# A minibinder against pyridoxamine 5-phosphate oxidase

A phenylalanine just past the end of a strand marks this site on pyridoxamine 5-phosphate oxidase from Actinomycetes. It belongs to a hydrophobic patch that includes prolines and tyrosines and is bordered by charged and polar residues. The binder was a 92-residue helical minibinder. All structures and binding outcomes described here were computed, and none was measured.

Target sequence: MPGPMSPAGRAAFLAASHVAILSVAGADGRPPLSSPVFYHYEPGGDLTFFTNTQGRKTRKAELIAAAGAVTVTVQTEDMPYKYVTIEGSVVSSGPATPDAMKKIAERYMPAEYADGFVQGEFAHPESAPVLYTVRPQRWFSSDLSEEPA

Starting binder sequence: DDDDIQEDFEFYMFLLALKAIKYLKEFEYDEENGGKLSDKEKDEILEEAREELEELIEEFVEEHGEGTDHYEEQLERKKDQLIENLEKAIFK

Structure prediction before any mutation:
């Protein structure tokens, strides 16, 4: 029977390896900005993600700053279909550190490859990744799996 | 405009990384289930990965046209880093 996940279940799903869609309120009559991100999350904690700004004041960064909040959604694409969405406040933003980037990368790639990935993000001054920390405030979820027979 | 191109650039940076990770995971699956690949087979994986990442960069440049040289340079640098890291992982 489909239904919302338990609090432990939705936190575990968000902590598993997924690509997330970030959404932030738009401005000037444009709809919300949405983009895929790699992220890190552990149950009970905050969610982090990064962007590749090239040292610029990007429209995405300005929208996030103005809203002070974002929506983050993860899902499966095949059965059993599941999703989790959080609405969260942006509690910090700033230059990413190699340690924070490593925590994100390790969710998607083996440790040795993650080291190279992180090194690459800091190898050139123009890269300038920015890290955002999101505190979850509201949760939405559904698990469309059938009950065990 | 330049804000929209920047957003698409950030998407392509994400997409290049995701594709490189795909090749790495397929390699690991193949060795776990089919035994160690030859150096020739590993070279073929690297060449296929490089070609796919090159095609993605070409798509970006074609879509946005002239005036994207600085974005293209950054995408090319990311591709080279991702492929170098893949080579190290496959040939370790």
């Amino acid at each position: 029977m489909p239904g919302p996940m338990s609090p432990a279940g939705r936190a575990a799903f968000l902590a598993a390896s997924h690509v997330a869609i970030l959404s932030v309120a738009g401005a000037d009559g444009r709809p919300p900005l949405s983009s895929p991100v790699f992220y890190h999350y552990e149950p009970g904690g905050d969610l982090t993600f990064f962007t590749n700004t090239q040292g610029r004041k990007t429209r995405k960064a300005e929208l996030i700053a103005a809203a002070g909040a974002v929506t983050v959604t993860v899902q499966t694409e095949d059965m059993p279909y599941k999703y989790v969405t959080i609405e969260g406040s942006v509690v910090s933003s700033g230059p990413a550190t190699p340690d924070a980037m490593k925590k994100i990368a390790e969710r998607y790639m083996p440790a040795e490859y993650a080291d190279g990935f992180v090194q690459g993000e800091f190898a050139h001054p123009e890269s300038a990744p920015v890290l955002y920390t999101v505190r979850p405030q509201r949760w939405f979820s559904s698990d469309l799996s059938e009950e065990p027979a | 405009d330049d804000d929209d191109i920047q957003e698409d650039f950030e998407f392509y940076m994400f997409l290049l990384a995701l594709k490189a990770i795909k090749y790495l995971k397929e390699f690991e699956y193949d060795e776990e289930n089919g035994g160690k690949l030859s150096d020739k087979e590993k070279d073929e994986i690297l060449e296929e990965a490089r070609e796919e990442l090159e095609e993605l960069i070409e798509e970006f440049v074609e879509e946005h046209g002239e005036g994207t040289d600085h974005y293209e340079e950054q995408l090319e640098r990311k591709k080279d880093q991702l492929i170098e890291n893949l080579e190290k992982a496959i040939f370790k």

In the starting model, the binder's helix 1 ran from the target's basic residues R30, R56, R59 and K60, across P36 and the phenylalanine, F38, to Y108, M109, P110 and Y113. Helix 3 reached the target's Q54 and R56 and the stretch from Y113 to H124. Each candidate added binder mutations to the baseline, meaning the best design so far, and was compared with it.

## The two ends of helix 1

Predicted binding by the L24F, R77L candidate trailed far behind that of the baseline. The binder's L24 had rested against the target's P110 and Y113, whereas F24 kept only P110. On helix 3, L77 still met the target's H124 but had neither charge nor hydrogen bonding groups. The rigid ring may have fitted poorly, or leucine may have been ill suited to a polar edge, and the pairing left both explanations open.

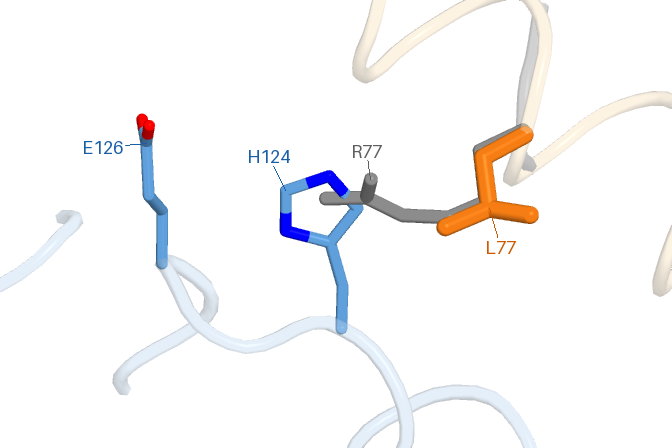
R77L beside the target's H124 and E126, with the old side chain in gray, the new one in orange and target residues in blue. These views use one predicted model apiece and draw its polar contacts as dashes; the description keeps to bonds found in a majority of the models.

The binder bearing D2H and Q6E was predicted to stick to the target less well than the baseline. H2 lost the salt bridge that D2 had made with the target's R56. E6 formed its own salt bridge to that arginine but gave up the glutamine's hydrogen bond to the N52 backbone and its packing against R56 and T58. The new charge pair apparently did not make up for these losses.

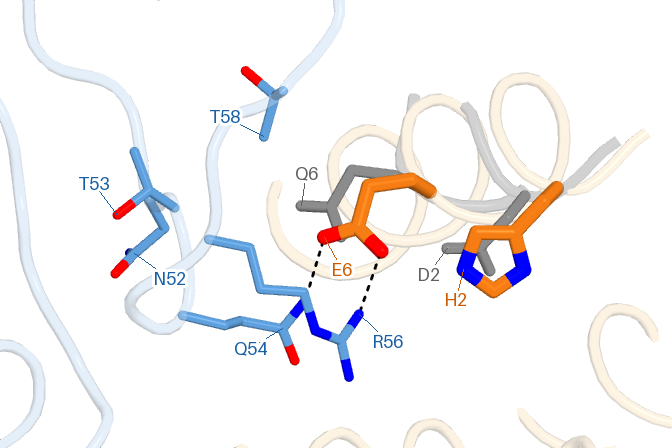
Q6E and D2H with the target's N52, T53, Q54, R56 and T58.

Against the target, the D4W, E7D, I21M candidate performed far worse than the baseline in the predictions. W4 lost the salt bridge to the target's R30, and D7, a carbon shorter than glutamate, hardly reached L33 or its former charge partner K60. M21 extended its contacts from Y108 and M109 to P110 and Y113, but the binder's F14 came away from P36 and V37. Weaker anchoring near the start of the helix was a plausible cause.

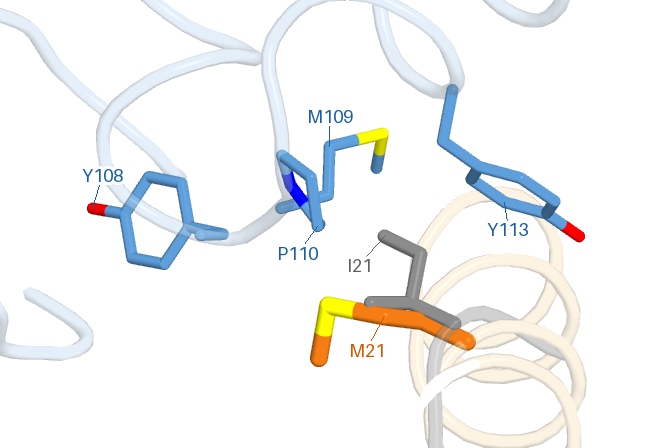
I21M near the target's Y108, M109, P110 and Y113, with the old binder laid onto the new pose.

## The hydrophobic patch and its margins

A17T and L24V, both in helix 1 of the binder, strengthened predicted binding. A17 had touched the target's F38, and the larger, branched T17 reached F117 as well. V24 held both P110 and Y113 with less bulk than leucine, while the binder's E28 came to rest against P110. Slightly more volume at one position and less at the other may have seated the helix better, although neither mutation was tested alone. Both were carried forward in the new baseline.

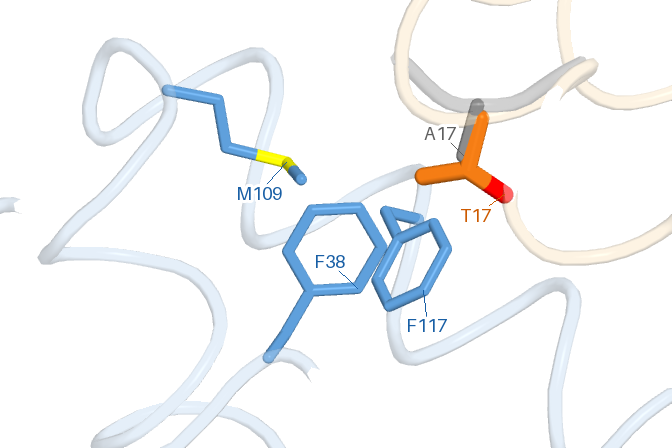
A17T among the target's F38, M109 and F117.

Introduced into this binder, I21G, Y71L and R77E were a setback for predicted binding. I21 had nestled against the target's F38, Y108 and M109, a surface that glycine had no side chain to cover. L71 kept little of the tyrosine's contact with R56. E77 reversed the charge of an arginine that, in this baseline, paired with the target's E126 and lay along H124. Any of these losses could have contributed.

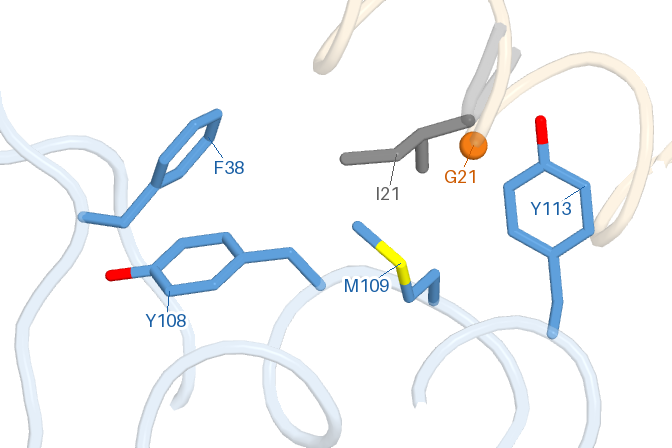
I21G with the target's F38, Y108, M109 and Y113.

Modelled binding by the D2E, A20G, Y71R candidate surpassed that of the baseline. Position 2 had no lasting target contact before or after, and position 20 only grazed the target's Y113 in either form. R71 lay against R56 as the tyrosine had, despite bringing two positive charges together, so the mutated residues' own contacts did not explain the gain. Elsewhere, the binder's E7, E10 and M13 gained packing against the target's K60, T53 and Q54, respectively, which suggested a small resettling of helix 1. All three mutations entered the baseline.

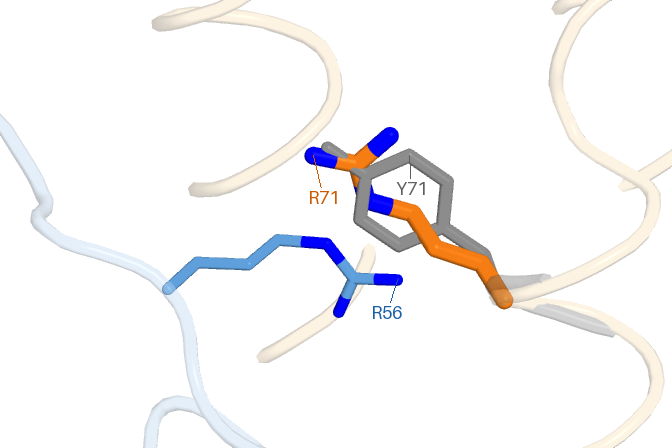
Y71R next to the target's R56.

The binder bearing M13N, V24F and R71Q was expected to hold the target far less well than the baseline. N13 exchanged methionine's packing against the target's Q54 for a hydrogen bond to N52, and Q71 largely withdrew from R56. F24 still met P110 and Y113, but the binder's E28 lost its contact with P110. Phenylalanine at position 24 had now appeared in two large predicted declines, hinting that the ring was too bulky, though other mutations accompanied it each time.

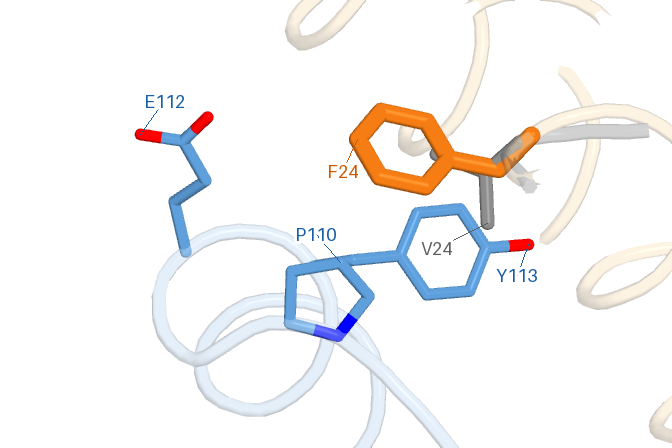
V24F with the target's P110, E112 and Y113.

## The charged rim around R30 and R56

Against the target, the D4Q, R71Q, Q81R candidate was predicted to perform worse than the baseline. Neutral Q4 did not keep the aspartate's salt bridge with the target's R30. Q71 still lay against R56, and R81 met G120 just as glutamine had. The lost charge pair was the clearest local change, and it came with the loss of the contacts that the binder's Q6 and E10 had made with the target's T53.

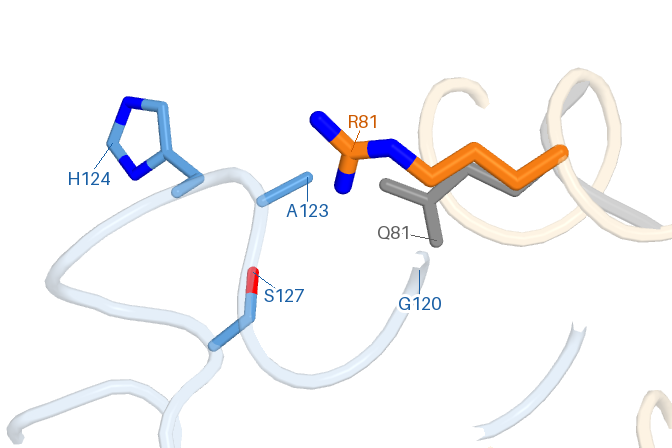
Q81R near the target's G120, A123, H124 and S127.

H70E, R71Q and L82V, in helix 3 of the binder, left predicted binding about as it was. H70 had formed a hydrogen bond with the target's E126. E70 gained a salt bridge to R56 but placed its negative charge near E126, which also lost its pairing with the binder's R77. Q71 stayed against R56, and position 82 remained at the fringe of Y113. Gains and losses may have cancelled, and the baseline was kept.

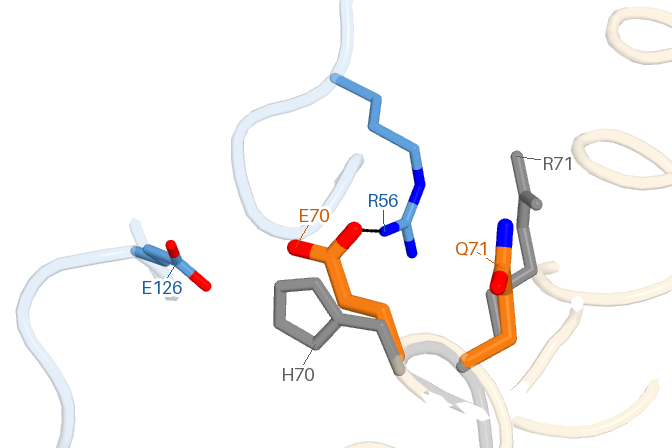
H70E and R71Q with the target's R56 and E126.

Introduced together, D3E and R71Q were a step back for computed binding. The longer E3 kept the aspartate's packing against the target's R59 and added salt bridges to R30 and R59, while Q71 remained against R56. However, the binder's D4 lost R30, and E7 paired with R59 while giving up its packing against L33 and K60. The new charge pairs seemed to come at the expense of existing contacts.

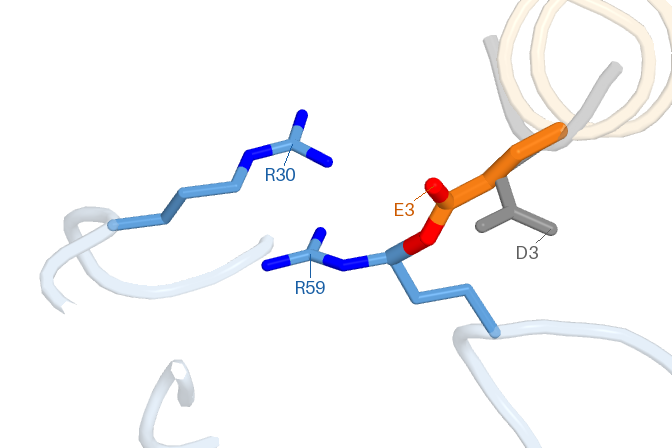
D3E with the target's R30 and R59.

Predicted binding by the L18P, R71Q, Q74N candidate fell far short of the baseline's. The complex could not be modelled reliably, so the new contacts were unknown. L18 had rested on the target's F38, and proline, which lacks a backbone amide hydrogen, probably disrupted helix 1 there. Shortening Q74 also put at risk its hydrogen bonds to R56, E126 and the Q54 backbone. R71Q was a less likely cause, having appeared in a neutral candidate.

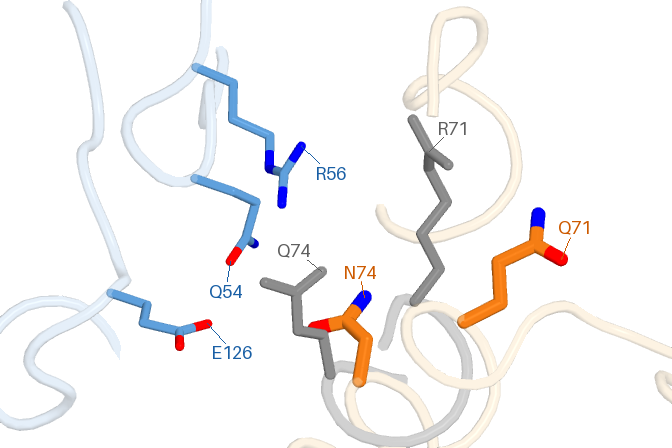
Q74N and R71Q with the target's Q54, R56 and E126.

## Helix 1 from K60 to F38

The binder bearing D3G, F9Y and E10R was modelled as sticking far less well than the baseline. It adopted a different pose, in which G3 no longer lay against the target's R59 and Y9 lacked the phenylalanine's contact with Q54. E10 had formed a salt bridge with K60, whereas R10 met N52 and paired with the acidic E121. Reversing a charge that faced the basic rim may have driven the shift.

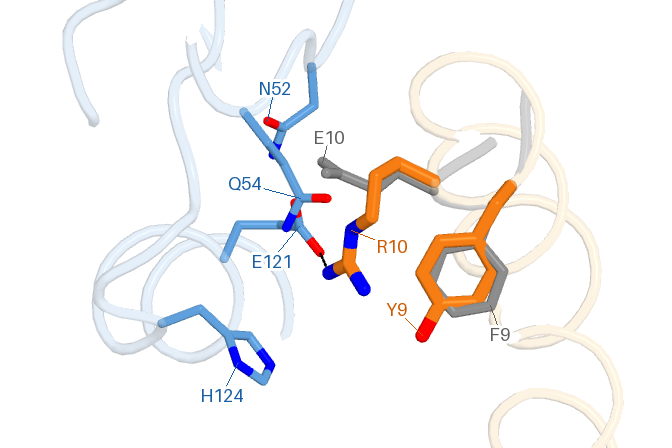
E10R and F9Y near the target's N52, Q54, E121 and H124, with the old binder laid onto the new pose.

Against the target, the F14L, R71Q candidate did worse than the baseline in the models. The ring of F14 had spanned the target's V19, P36, V37 and F38, and the smaller leucine no longer reached V19. Q71 lost hold of R56, and the binder's contacts with T53 and that of M13 with Q54 also lapsed. This broad nonpolar surface appeared to favor the aromatic ring, although R71Q may have shared in the loss.

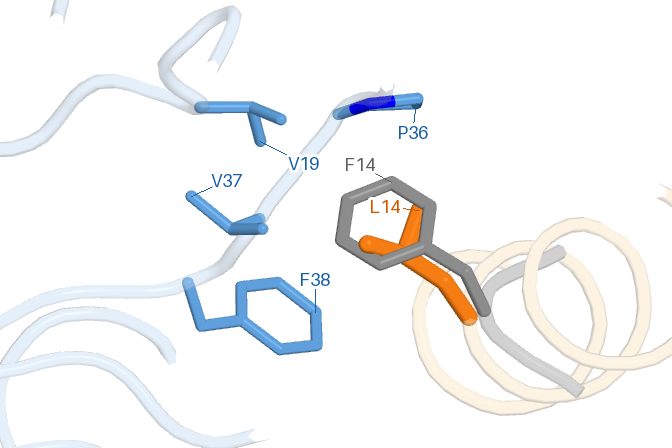
F14L with the target's V19, P36, V37 and F38.

L18F in helix 1, Q81E in helix 3 and K92V at the binder's tail left expected binding essentially unchanged. F18 lay against the target's V19, where leucine had met F38, and E81 kept the contact with G120. V92 lost the lysine's salt bridge to E112. That terminal pair seemed dispensable in this combination, and position 18 appeared to accept a different hydrophobic residue.

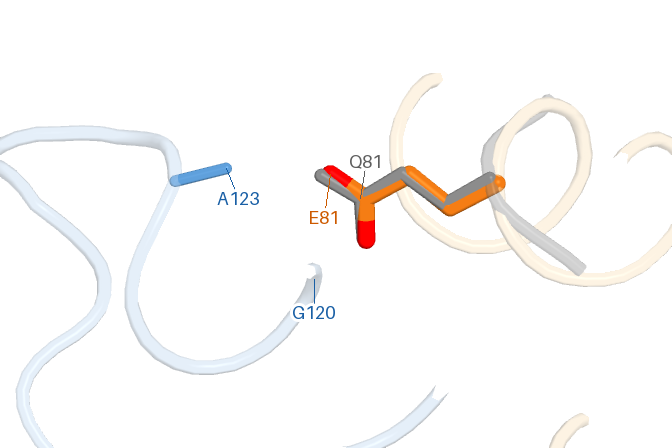
Q81E beside the target's G120 and A123.

Introduced as a pair, T17I and H70E were neutral for predicted binding. I17 touched the target's F38 and F117 just as threonine had, suggesting that a branched shape mattered more here than the hydroxyl group. E70 again exchanged a hydrogen bond to E126 for a salt bridge to R56, with no evident net benefit.

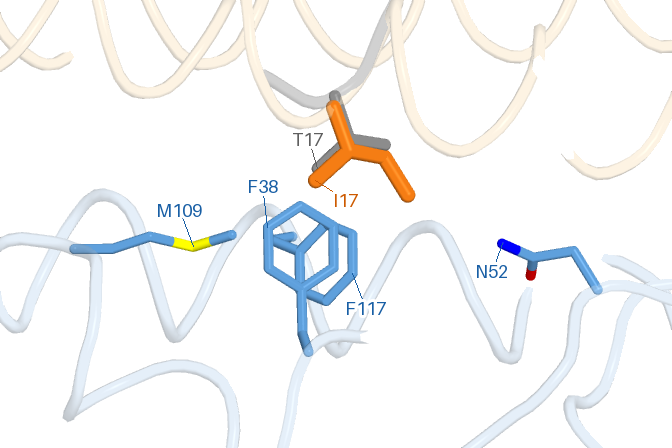
T17I among the target's F38, N52, M109 and F117.

Computed binding by the Q6N, E7H, I21T candidate resembled that of the baseline. The shorter N6 lost the hydrogen bond to the target's T53 backbone and only brushed R56 and T58. H7 stayed against L33 without the salt bridge to K60, and T21 kept M109 but not F38 or Y108. The contacts did not explain why these losses cost so little.

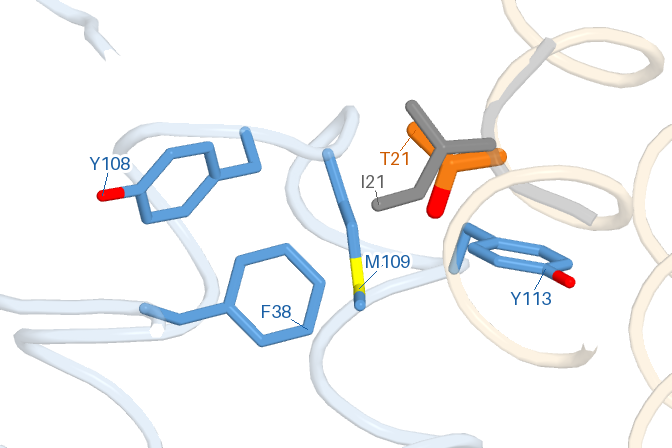
I21T with the target's F38, Y108, M109 and Y113.

The binder bearing E7H, F11I and H70E was predicted to stick about as well as the baseline. H7 again kept the target's L33 and lost K60, I11 covered P36 in place of phenylalanine, and E70 paired with R56 while sitting near the similarly charged E126. Position 11 thus appeared not to need a ring, nor position 7 a negative charge.

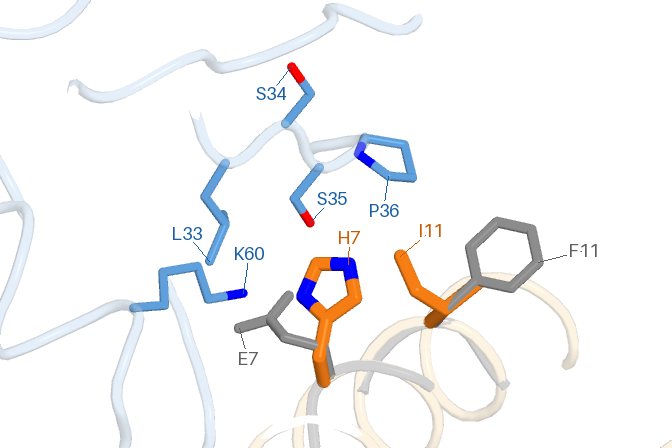
E7H and F11I with the target's L33, S34, S35, P36 and K60.

Against the target, the E7W, F9M, K78L candidate was computed to perform far worse than the baseline. The binder took up another pose, with W7 on the target's P36 and F38, away from the glutamate's partners L33 and K60. M9 lost the contact with Q54, and L78 met G116 in place of the lysine's salt bridge to E121. Since histidine had been tolerated at position 7, the bulk of tryptophan or the other two mutations were likelier causes than the missing negative charge.

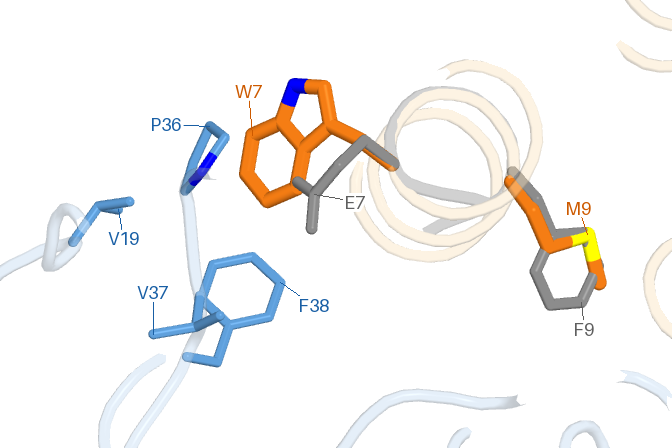
E7W and F9M near the target's V19, P36, V37 and F38, with the old binder laid onto the new pose.

## What the site favored

The best design overall carried D2E, A17T, A20G, L24V and Y71R. It was predicted to bind better than the starting binder, and its interface was modelled with confidence.

Final binder sequence: DEDDIQEDFEFYMFLLTLKGIKYVKEFEYDEENGGKLSDKEKDEILEEAREELEELIEEFVEEHGEGTDHREEQLERKKDQLIENLEKAIFK

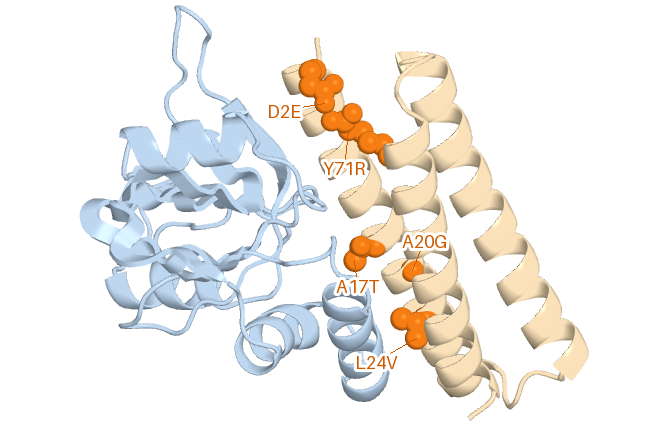
The whole final complex, with the target in pale blue, the binder in pale orange and side chains that differ from the start as orange spheres.

The predictions favored an unbroken helix 1 with well-fitted side chains over the target's hydrophobic patch. On the binder, that meant phenylalanine at 14 across V19 and P36 to F38, threonine or isoleucine at 17 against F38 and F117, and a compact valine at 24 against P110 and Y113. Positions 11 and 18 accepted other hydrophobic residues, and position 21 accepted threonine in place of isoleucine. Most of these preferences were inferred from combined mutations.

At the rim, the models favored aspartate at binder position 4 opposite the target's R30 and glutamate at 10 opposite K60, with glutamate or histidine at 7 against L33. On helix 3 they favored keeping the long polar side chains R71, Q74, R77 and K78, which faced the target's R56, Q54, E126 and E121, respectively. Extra salt bridges did not reliably help. The predictions argued for avoiding proline at 18, glycine at 21, large aromatics at 4, 7 or 24, and charge reversals at 10 or 77.